The target is the bacterial chemotaxis protein CheW.

Target sequence: MTDQTPKEQEAAPAAGMEETAAESVHDRMTEVMGFKLGEEEYAIDIMRIKEITPFFELTPIPRAPSYILGILSLRGNIVPIFDIKKKMGLPLTEITGKTRIIVLKNDDEQVGVLVDAITSAAQIPEKSIEPPPPMIKGLEAEYITGIGQYRGRMMIIMNIDEIIKME

Starting binder sequence: PKKEEIKEFIDELYEVIDELRENGSKEEVRKKLQELMDGFLIDFTDDEEDRKAFKGFLVFMLKLLLNELEKQ

Predicted starting complex, target first:
Amino acid sequence: MTDQTPKEQEAAPAAGMEETAAESVHDRMTEVMGFKLGEEEYAIDIMRIKEITPFFELTPIPRAPSYILGILSLRGNIVPIFDIKKKMGLPLTEITGKTRIIVLKNDDEQVGVLVDAITSAAQIPEKSIEPPPPMIKGLEAEYITGIGQYRGRMMIIMNIDEIIKME
Amino acid sequence: PKKEEIKEFIDELYEVIDELRENGSKEEVRKKLQELMDGFLIDFTDDEEDRKAFKGFLVFMLKLLLNELEKQ
Repeated sequence: MTDQTPKEQEAAPAAGMEETAAESVHDRMTEVMGFKLGEEEYAIDIMRIKEITPFFELTPIPRAPSYILGILSLRGNIVPIFDIKKKMGLPLTEITGKTRIIVLKNDDEQVGVLVDAITSAAQIPEKSIEPPPPMIKGLEAEYITGIGQYRGRMMIIMNIDEIIKME
Repeated sequence: PKKEEIKEFIDELYEVIDELRENGSKEEVRKKLQELMDGFLIDFTDDEEDRKAFKGFLVFMLKLLLNELEKQ
């Protein structure tokens, strides 16, 4: 009669776990979204992404630092948009039909970043991610979490919090 | 709030920076900006959803403006 508590539902938890593999730290995967800045492929943790939208004309913020392109009204939210190429000192490129805004989850704030194109979602084993060199492709190591490989392509995994940090 | 109202409000925030840059302390600027931001929420948002959506933007603006002040 008292057995109802200890095991009736917990004995069934194994059945409730069939979709979510219980991974050890050793087997942990990072899921990222790949994107282009110029000719290089970058990635960010997909769990940091709220949504991805096409480029729309932005409302400028007067006198903002040059790496803040403006604001976008998105379903009632006012989202500031970063030009991360300017922030990181990368060559600028044209806005095209492939240009996207990645809207990030950031605690109580929503922030968007402008990218040249989305490439693909990828799963990368965390232990296969190499630490960043002191500088890669002209980028400071503080902007980079690591270097991943996906289908023979190098992806520069960004430290997005450092990139959207205001200087 | 409409685009024009947001733009006018942003202009007001920069006027505070301009007025207090030469004579005000950083803490005085923060207080004045916060007062304007609180007033904007009251005057231009009608419900809690709308206020919540703009609160995040206002926190961003406060950080932006204080950071700009430190570069002077």

Every structure and every effect on binding described here is predicted by computation, not measured.

In round 1, what happens when the binder's third helix takes valine in place of Phe54, methionine in place of Gly56 and glycine in place of Glu68?

Result: The variant is inferior to the starting design by the score, and cannot be placed reliably on CheW. Phe54 had rested against the target's Ile78, while the other two only grazed the target. Lost hydrophobic bulk or a helix loosened by glycine could be responsible.

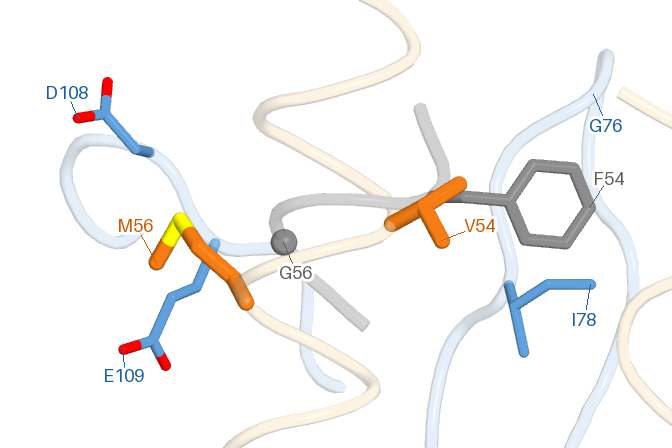
Methionine in place of Gly56 and valine in place of Phe54 near CheW's Ile78, Asp108 and Glu109, with old side chains gray, new ones orange and target residues blue. In every panel, a dashed line is a polar contact in that particular model; only those that persist from model to model count as bonds in the text.

How does round 2 fare, with glutamate in place of Lys7, isoleucine in place of Ala53 and methionine in place of Phe60?

Result: The predicted effect is negative, and the binder's position becomes uncertain. Lys7, in the first helix, had touched the target's Thr59, and Ala53 its Asn77. Phe60, in the third helix, had occupied a hydrophobic pocket formed by CheW's Ile68, Pro80, Phe82 and Met166. Losing that ring is a plausible cause, though it is not tested separately.

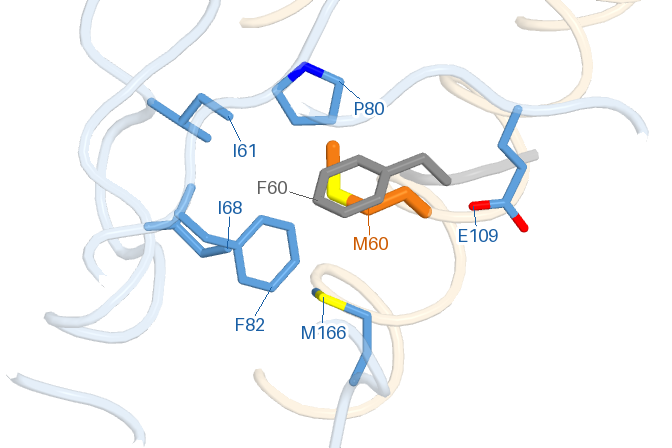
Methionine in place of Phe60, among CheW's Ile68, Pro80, Phe82 and Met166.

What does glutamate in place of the binder's Leu64 do in round 3?

Result: It is computed to be unfavorable, with no dependable complex emerging. Leu64, one helical turn from Phe60, had lain against the target's Ala64, Pro65 and Met166. These nonpolar neighbors probably cannot compensate a charge for the water it must shed.

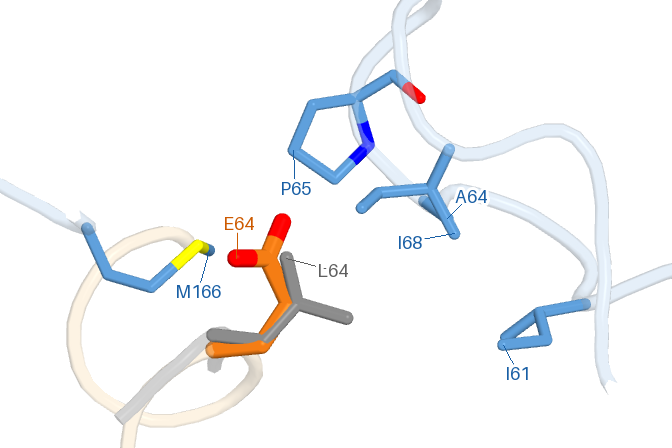
Glutamate in place of Leu64, near CheW's Ala64, Pro65 and Met166.

Round 4 puts tyrosine in place of the binder's Phe60. What follows?

Result: This design is inferior by the score and has no convincing docked position. The only addition is a hydroxyl at the ring's tip, which suggests that the pocket lined by CheW's Ile68, Pro80, Phe82 and Met166 lacks room or a hydrogen-bond partner at that spot.

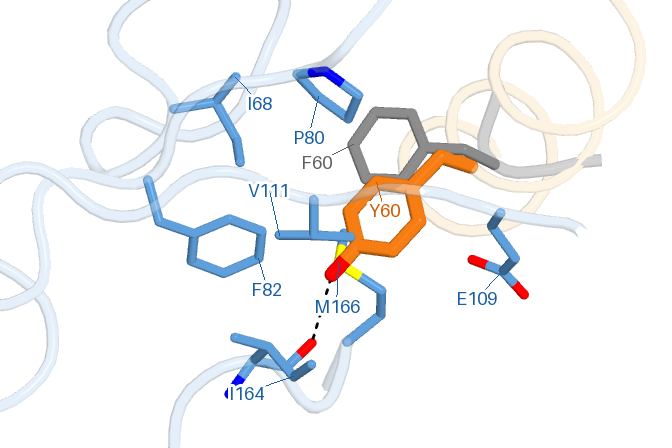
Tyrosine in place of Phe60, beside CheW's Ile68, Pro80, Phe82 and Met166.

What comes of alanine in place of Ile6 and methionine in place of Leu64 in round 5?

Result: The pair is computed to be unfavorable, and the binder's placement is unresolved. Ile6, in the first helix, had covered the target's Ile78, which alanine may be too short to reach. Methionine keeps position 64 nonpolar but alters the shape offered to CheW's Pro65 and Met166. Either could matter.

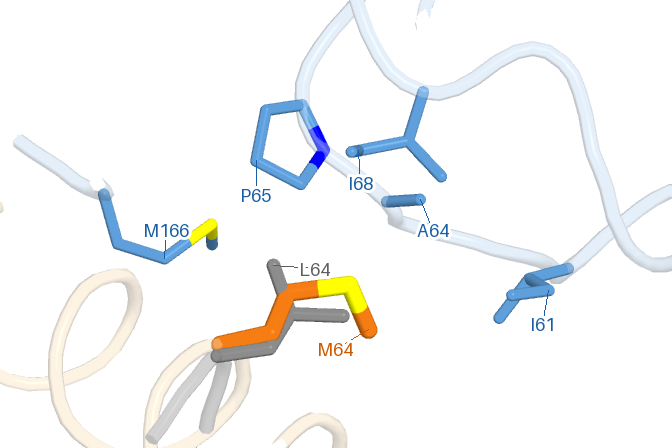
Methionine in place of Leu64, near CheW's Ala64, Pro65 and Met166.

In round 6, what is the effect of methionine in place of Lys3 with valine in place of Leu36?

Result: The predicted effect is strongly positive, and both substitutions are carried forward. Lys3, early in the first helix, had only brushed the target's Thr59. Met3 settles against Thr59 and the strand residues Ile71 and Ser73, while the binder's Phe60 gains contact with CheW's Ile61. An uncharged, flexible chain plausibly suits this surface. Position 36, in the second helix, makes no lasting target contact, but an indirect contribution cannot be excluded.

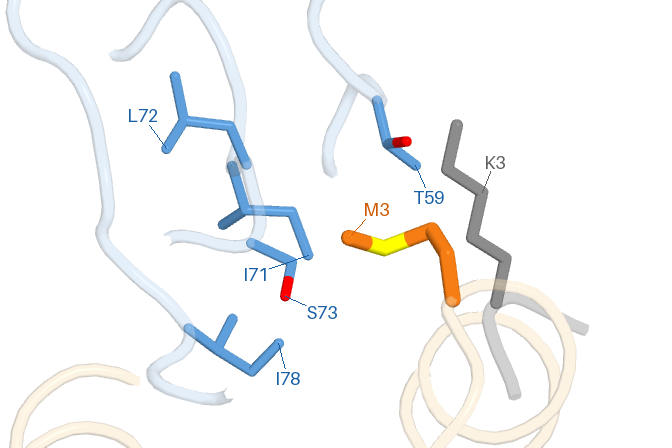
Methionine in place of Lys3, beside CheW's Thr59, Ile71 and Ser73.

What if round 7 brings glutamate in place of Tyr14, isoleucine in place of Lys52 and serine in place of Leu64?

Result: The variant is far inferior by the score to the best design so far, and no trustworthy complex is predicted. Tyr14 had lain along the target's Pro62 and Arg63, hydrogen-bonding to the Pro62 backbone. Leu64 had touched CheW's Ile61, Ala64 and Pro65, whereas Lys52 had no regular partner. Removing two bulky side chains from one target loop probably explains the loss.

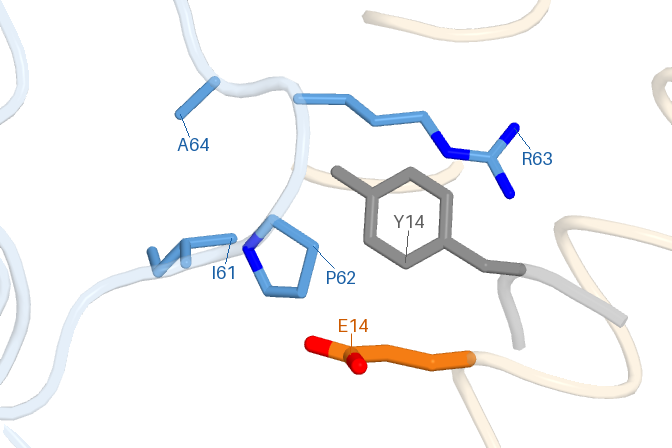
Glutamate in place of Tyr14 near CheW's Pro62 and Arg63, with the variant laid onto the earlier design's pose.

How does tryptophan in place of the binder's Phe60 perform in round 8?

Result: It is computed to be favorable and joins the best design so far. Trp60 touches the same target residues as phenylalanine: Ile61, Ile68, Pro80, Phe82 and Met166. The broader ring presumably fills the pocket more fully without the projecting hydroxyl of tyrosine. The binder's Glu68 also shifts from CheW's Arg63 to Pro65.

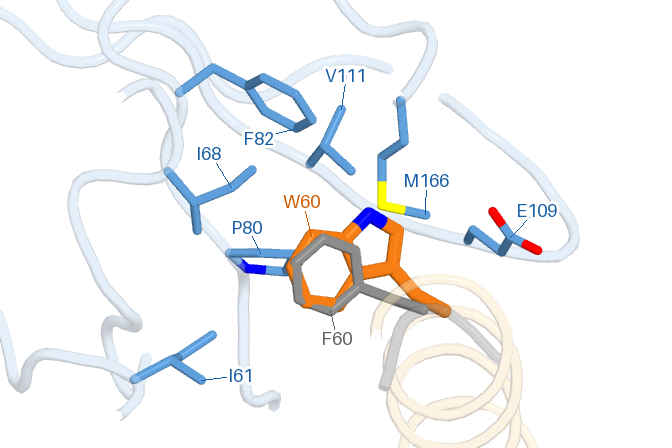
Tryptophan in place of Phe60, among CheW's Ile61, Ile68, Pro80, Phe82 and Met166.

Round 9 tries arginine in place of Lys63 and valine in place of Asn67, both in the binder's third helix. What is the outcome?

Result: The predicted effect is negative. Arginine keeps the salt bridge to the target's Glu109 and adds contact with Met166. Valine trades a hydrogen bond to the backbone of CheW's Glu167 for packing against Met166 and Glu167. Farther away, the binder's Tyr14 and Met61 lose hold of the target's Pro62 and Ile61, respectively, although Ile10 gains Ile61. That rearrangement may outweigh the local gains.

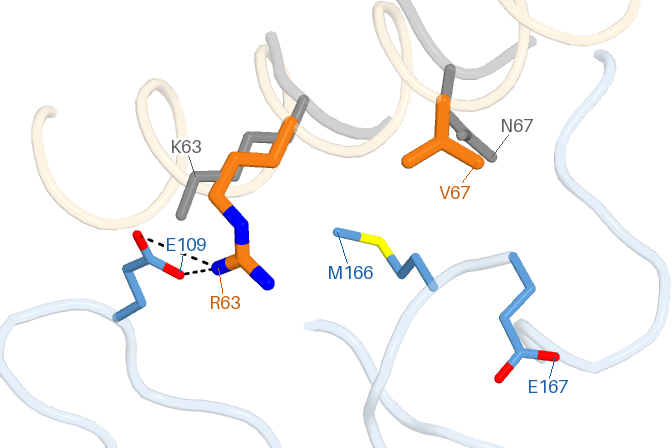
Arginine in place of Lys63 and valine in place of Asn67, near CheW's Glu109, Met166 and Glu167.

What does lysine in place of the binder's Ala53 do in round 10?

Result: The score is essentially unchanged, and the substitution is not kept. Alanine had scarcely reached the target's Asn77, whereas lysine lies along Gly76 and Asn77 and hydrogen-bonds to the Arg75 backbone. The binder's Met3 and Leu64 lose contact with CheW's Ser73 and Ile61, respectively, perhaps cancelling the benefit.

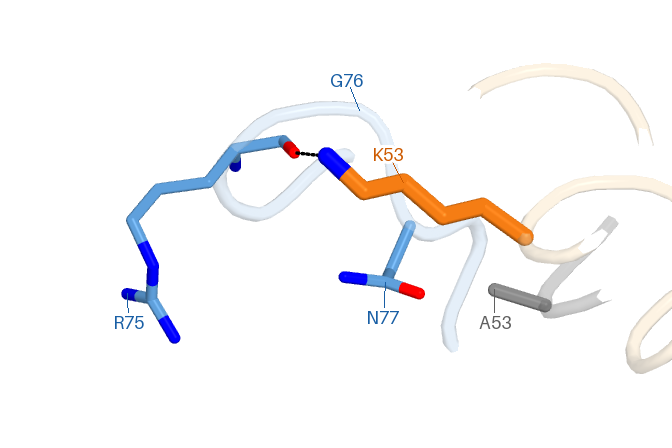
Lysine in place of Ala53, beside CheW's Arg75, Gly76 and Asn77.

In round 11, how do lysine in place of Ala53, lysine in place of Val59 and valine in place of Asn67 fare together?

Result: The combination is superior by the score, and all three are carried forward. Lys53 and Val67 make the contacts seen in the preceding two rounds. Where Val59 had hardly touched the target's Glu109, Lys59 packs against it and forms a salt bridge with Asp108. Matching this acidic patch is an appealing explanation, since the other two substitutions brought no gain earlier, but they may act jointly.

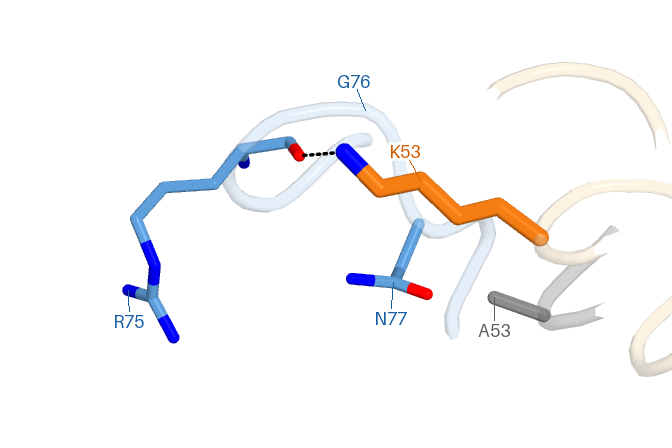
Lysine in place of Ala53, with CheW's Arg75, Gly76 and Asn77.

What about glycine in place of the binder's Glu8 in round 12?

Result: The predicted effect is neutral, and Glu8 stays. Neither residue makes sustained contact with CheW from this first-helix position, and glycine's usual cost to a helix does not show.

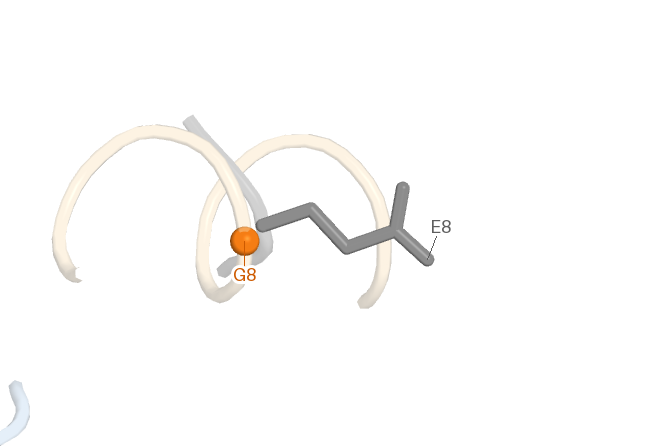
Glycine in place of Glu8, with no target residue close enough to draw.

Round 13 combines glutamine in place of Lys7, methionine in place of Phe54 and proline in place of Gly56. How does it compare?

Result: The set is computed to be favorable and becomes the best design so far. Gln7 retains contact with the target's Thr59, adds Pro62 and hydrogen-bonds to the Pro60 backbone, a natural role for an amide. Met54 still covers CheW's Ile78, and Pro56 presses against Glu109, which glycine only skimmed. The binder's Asp11 also meets the target's Pro62, and Tyr14 bonds to the Arg63 backbone. A closer fit along this loop may help, but no substitution can be credited alone.

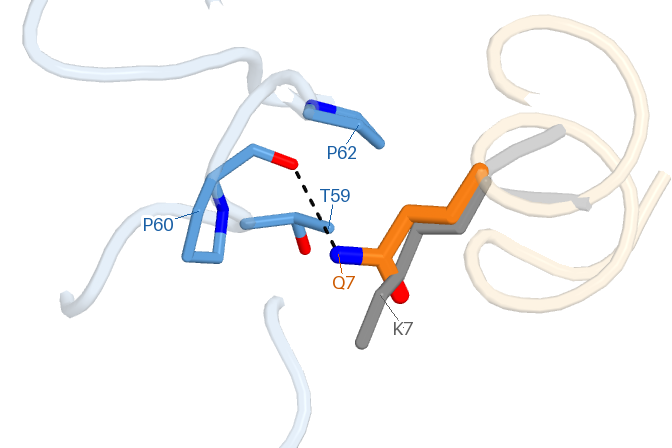
Glutamine in place of Lys7 near CheW's Thr59, Pro60 and Pro62, with the old binder laid onto the new pose.

What happens with alanine in place of Asp11 and glutamate in place of Asp38 in round 14?

Result: The pair is computed to be about neutral and is not retained. Ala11 has only slight contact with the target's Pro62, and the binder's Gln7 loses touch with that proline, suggesting that these contacts are dispensable. Position 38, in the second helix, stays clear of CheW.

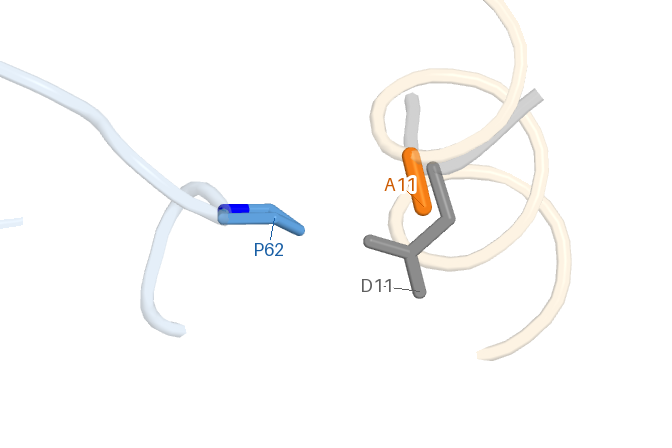
Alanine in place of Asp11, next to CheW's Pro62.

How does round 15 turn out, with aspartate in place of Pro1, glutamate in place of Gln7 and glycine in place of Lys53?

Result: The variant is inferior by the score. Position 1 does not engage CheW. Glu7 keeps only the target's Thr59, and its carboxylate cannot donate glutamine's hydrogen bond to the Pro60 backbone. Gly53 gives up the bond to CheW's Arg75 and most nearby packing, and the binder's Tyr14 loses its bond to Arg63 of the target. These losses may add up.

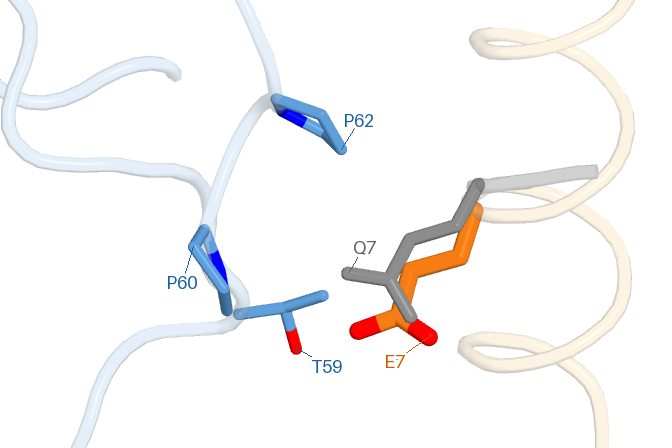
Glutamate in place of Gln7, near CheW's Thr59, Pro60 and Pro62.

In round 16, what comes of leucine in place of Phe9, proline in place of Glu48 and arginine in place of Lys63?

Result: There is no clear predicted effect, so none is kept. Positions 9 and 48 have no persistent target partners, and arginine reproduces lysine's contacts with CheW's Glu109 and Met166. The binder's Gln7 loses its hydrogen bond, and both it and Ile10 leave the target's Pro62, so that bond seems not to be essential.

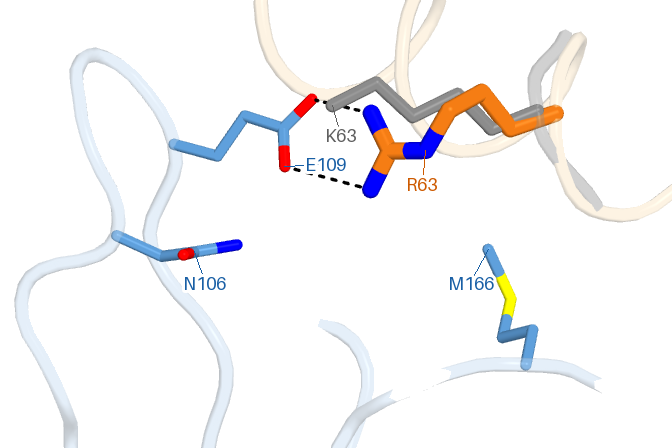
Arginine in place of Lys63, near CheW's Asn106, Glu109 and Met166.

What does arginine in place of the binder's Lys63 do by itself in round 17?

Result: The two designs are level by the score, and lysine stays. The salt bridge to the target's Glu109 and the packing against Met166 persist, though the binder's Lys59 no longer leans on Glu109. Either positive side chain appears to serve in this design, which makes arginine alone a doubtful explanation for round 9.

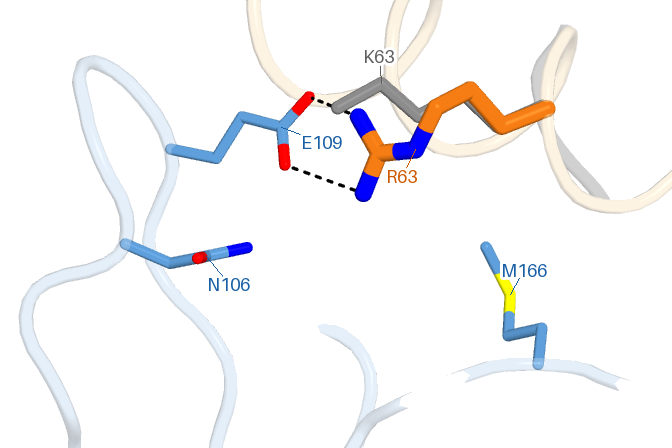
Arginine in place of Lys63, beside CheW's Glu109 and Met166.

Round 18 puts glutamine in place of the binder's Lys31. What is the effect?

Result: The change is computed to be neutral and is not adopted. This second-helix position has no stable contact with CheW before or after, so removing its charge presumably matters little.

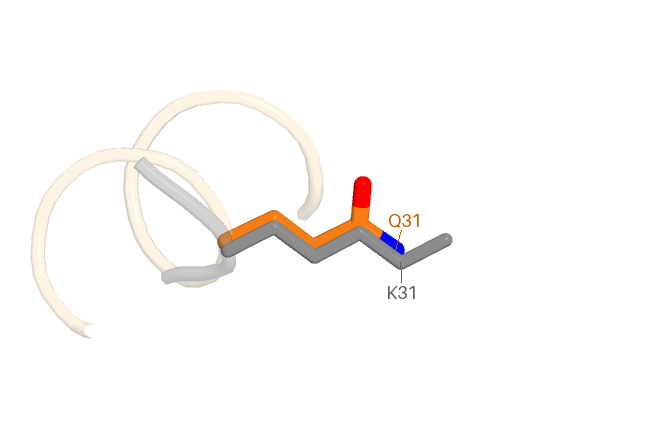
Glutamine in place of Lys31, with no target residue near enough to show.

What follows in round 19 from leucine in place of Ile10, glutamine in place of Pro56 and glutamine in place of Glu68?

Result: The predicted effect is negligible, and the best design so far stands. Leu10 covers the target's Ile61 and Pro62 as isoleucine did. Gln56 and Gln68 exchange packing against CheW's Glu109 and Pro65 for hydrogen bonds to the backbones of Asp108 and Arg63, respectively. The binder's Tyr14 switches its bond from the target's Arg63 to Pro62, and Met54 leaves Ile78. Gains and losses apparently balance.

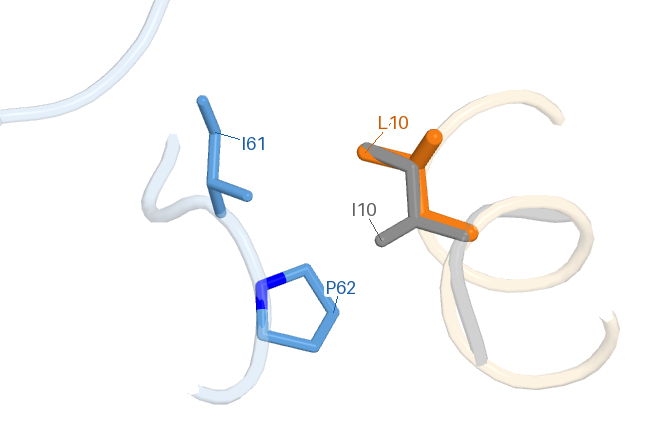
Leucine in place of Ile10, against CheW's Ile61 and Pro62.

The overall best design comes from round 13 and carries Met3, Gln7, Val36, Lys53, Met54, Pro56, Lys59, Trp60 and Val67. It is far superior to the start by the score, and its interface is predicted with confidence.

Final binder sequence: PKMEEIQEFIDELYEVIDELRENGSKEEVRKKLQEVMDGFLIDFTDDEEDRKKMKPFLKWMLKLLLVELEKQ

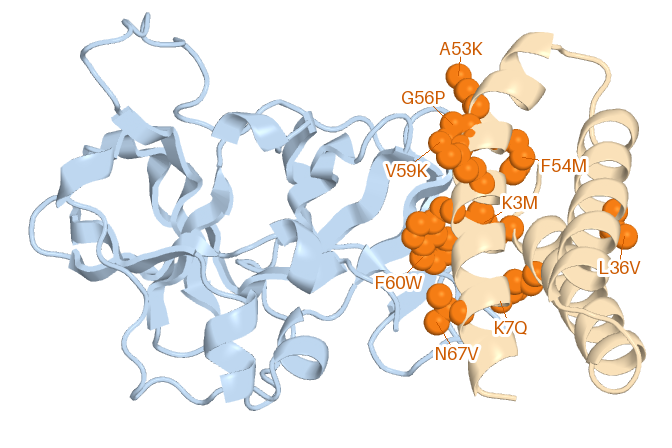
The whole final complex, with CheW pale blue, the binder pale orange and side chains that differ from the start as orange spheres.

The predictions favor a binder whose first and third helices share a hydrophobic core of contacts. The clearest preference is at binder position 60, where tryptophan outperforms phenylalanine in the pocket of CheW's Ile61, Ile68, Pro80, Phe82 and Met166. Around it, the best design sets Leu64 against the target's Pro65 and Met166, and the nonpolar Met3, Ile6, Met54 and Phe57 over its Ile71 and Ile78.

At the rim, the favored design offers Lys59 and a positive residue at 63 to CheW's Asp108 and Glu109. Along the target loop from Thr59 to Arg63, it places Gln7, an aliphatic residue at 10, Tyr14 and the salt-bridging Asp18. Most of these preferences rest on combined substitutions or modelled contacts alone, and extra hydrogen bonds do not always raise predicted binding.

The predictions argue most directly against tyrosine at binder position 60 and glutamate at 64. They also give grounds for caution with glutamate at 7, any replacement of Leu64, and smaller side chains at 6 or 14, while single changes away from the interface, at 8 and 31, offer no computed gain.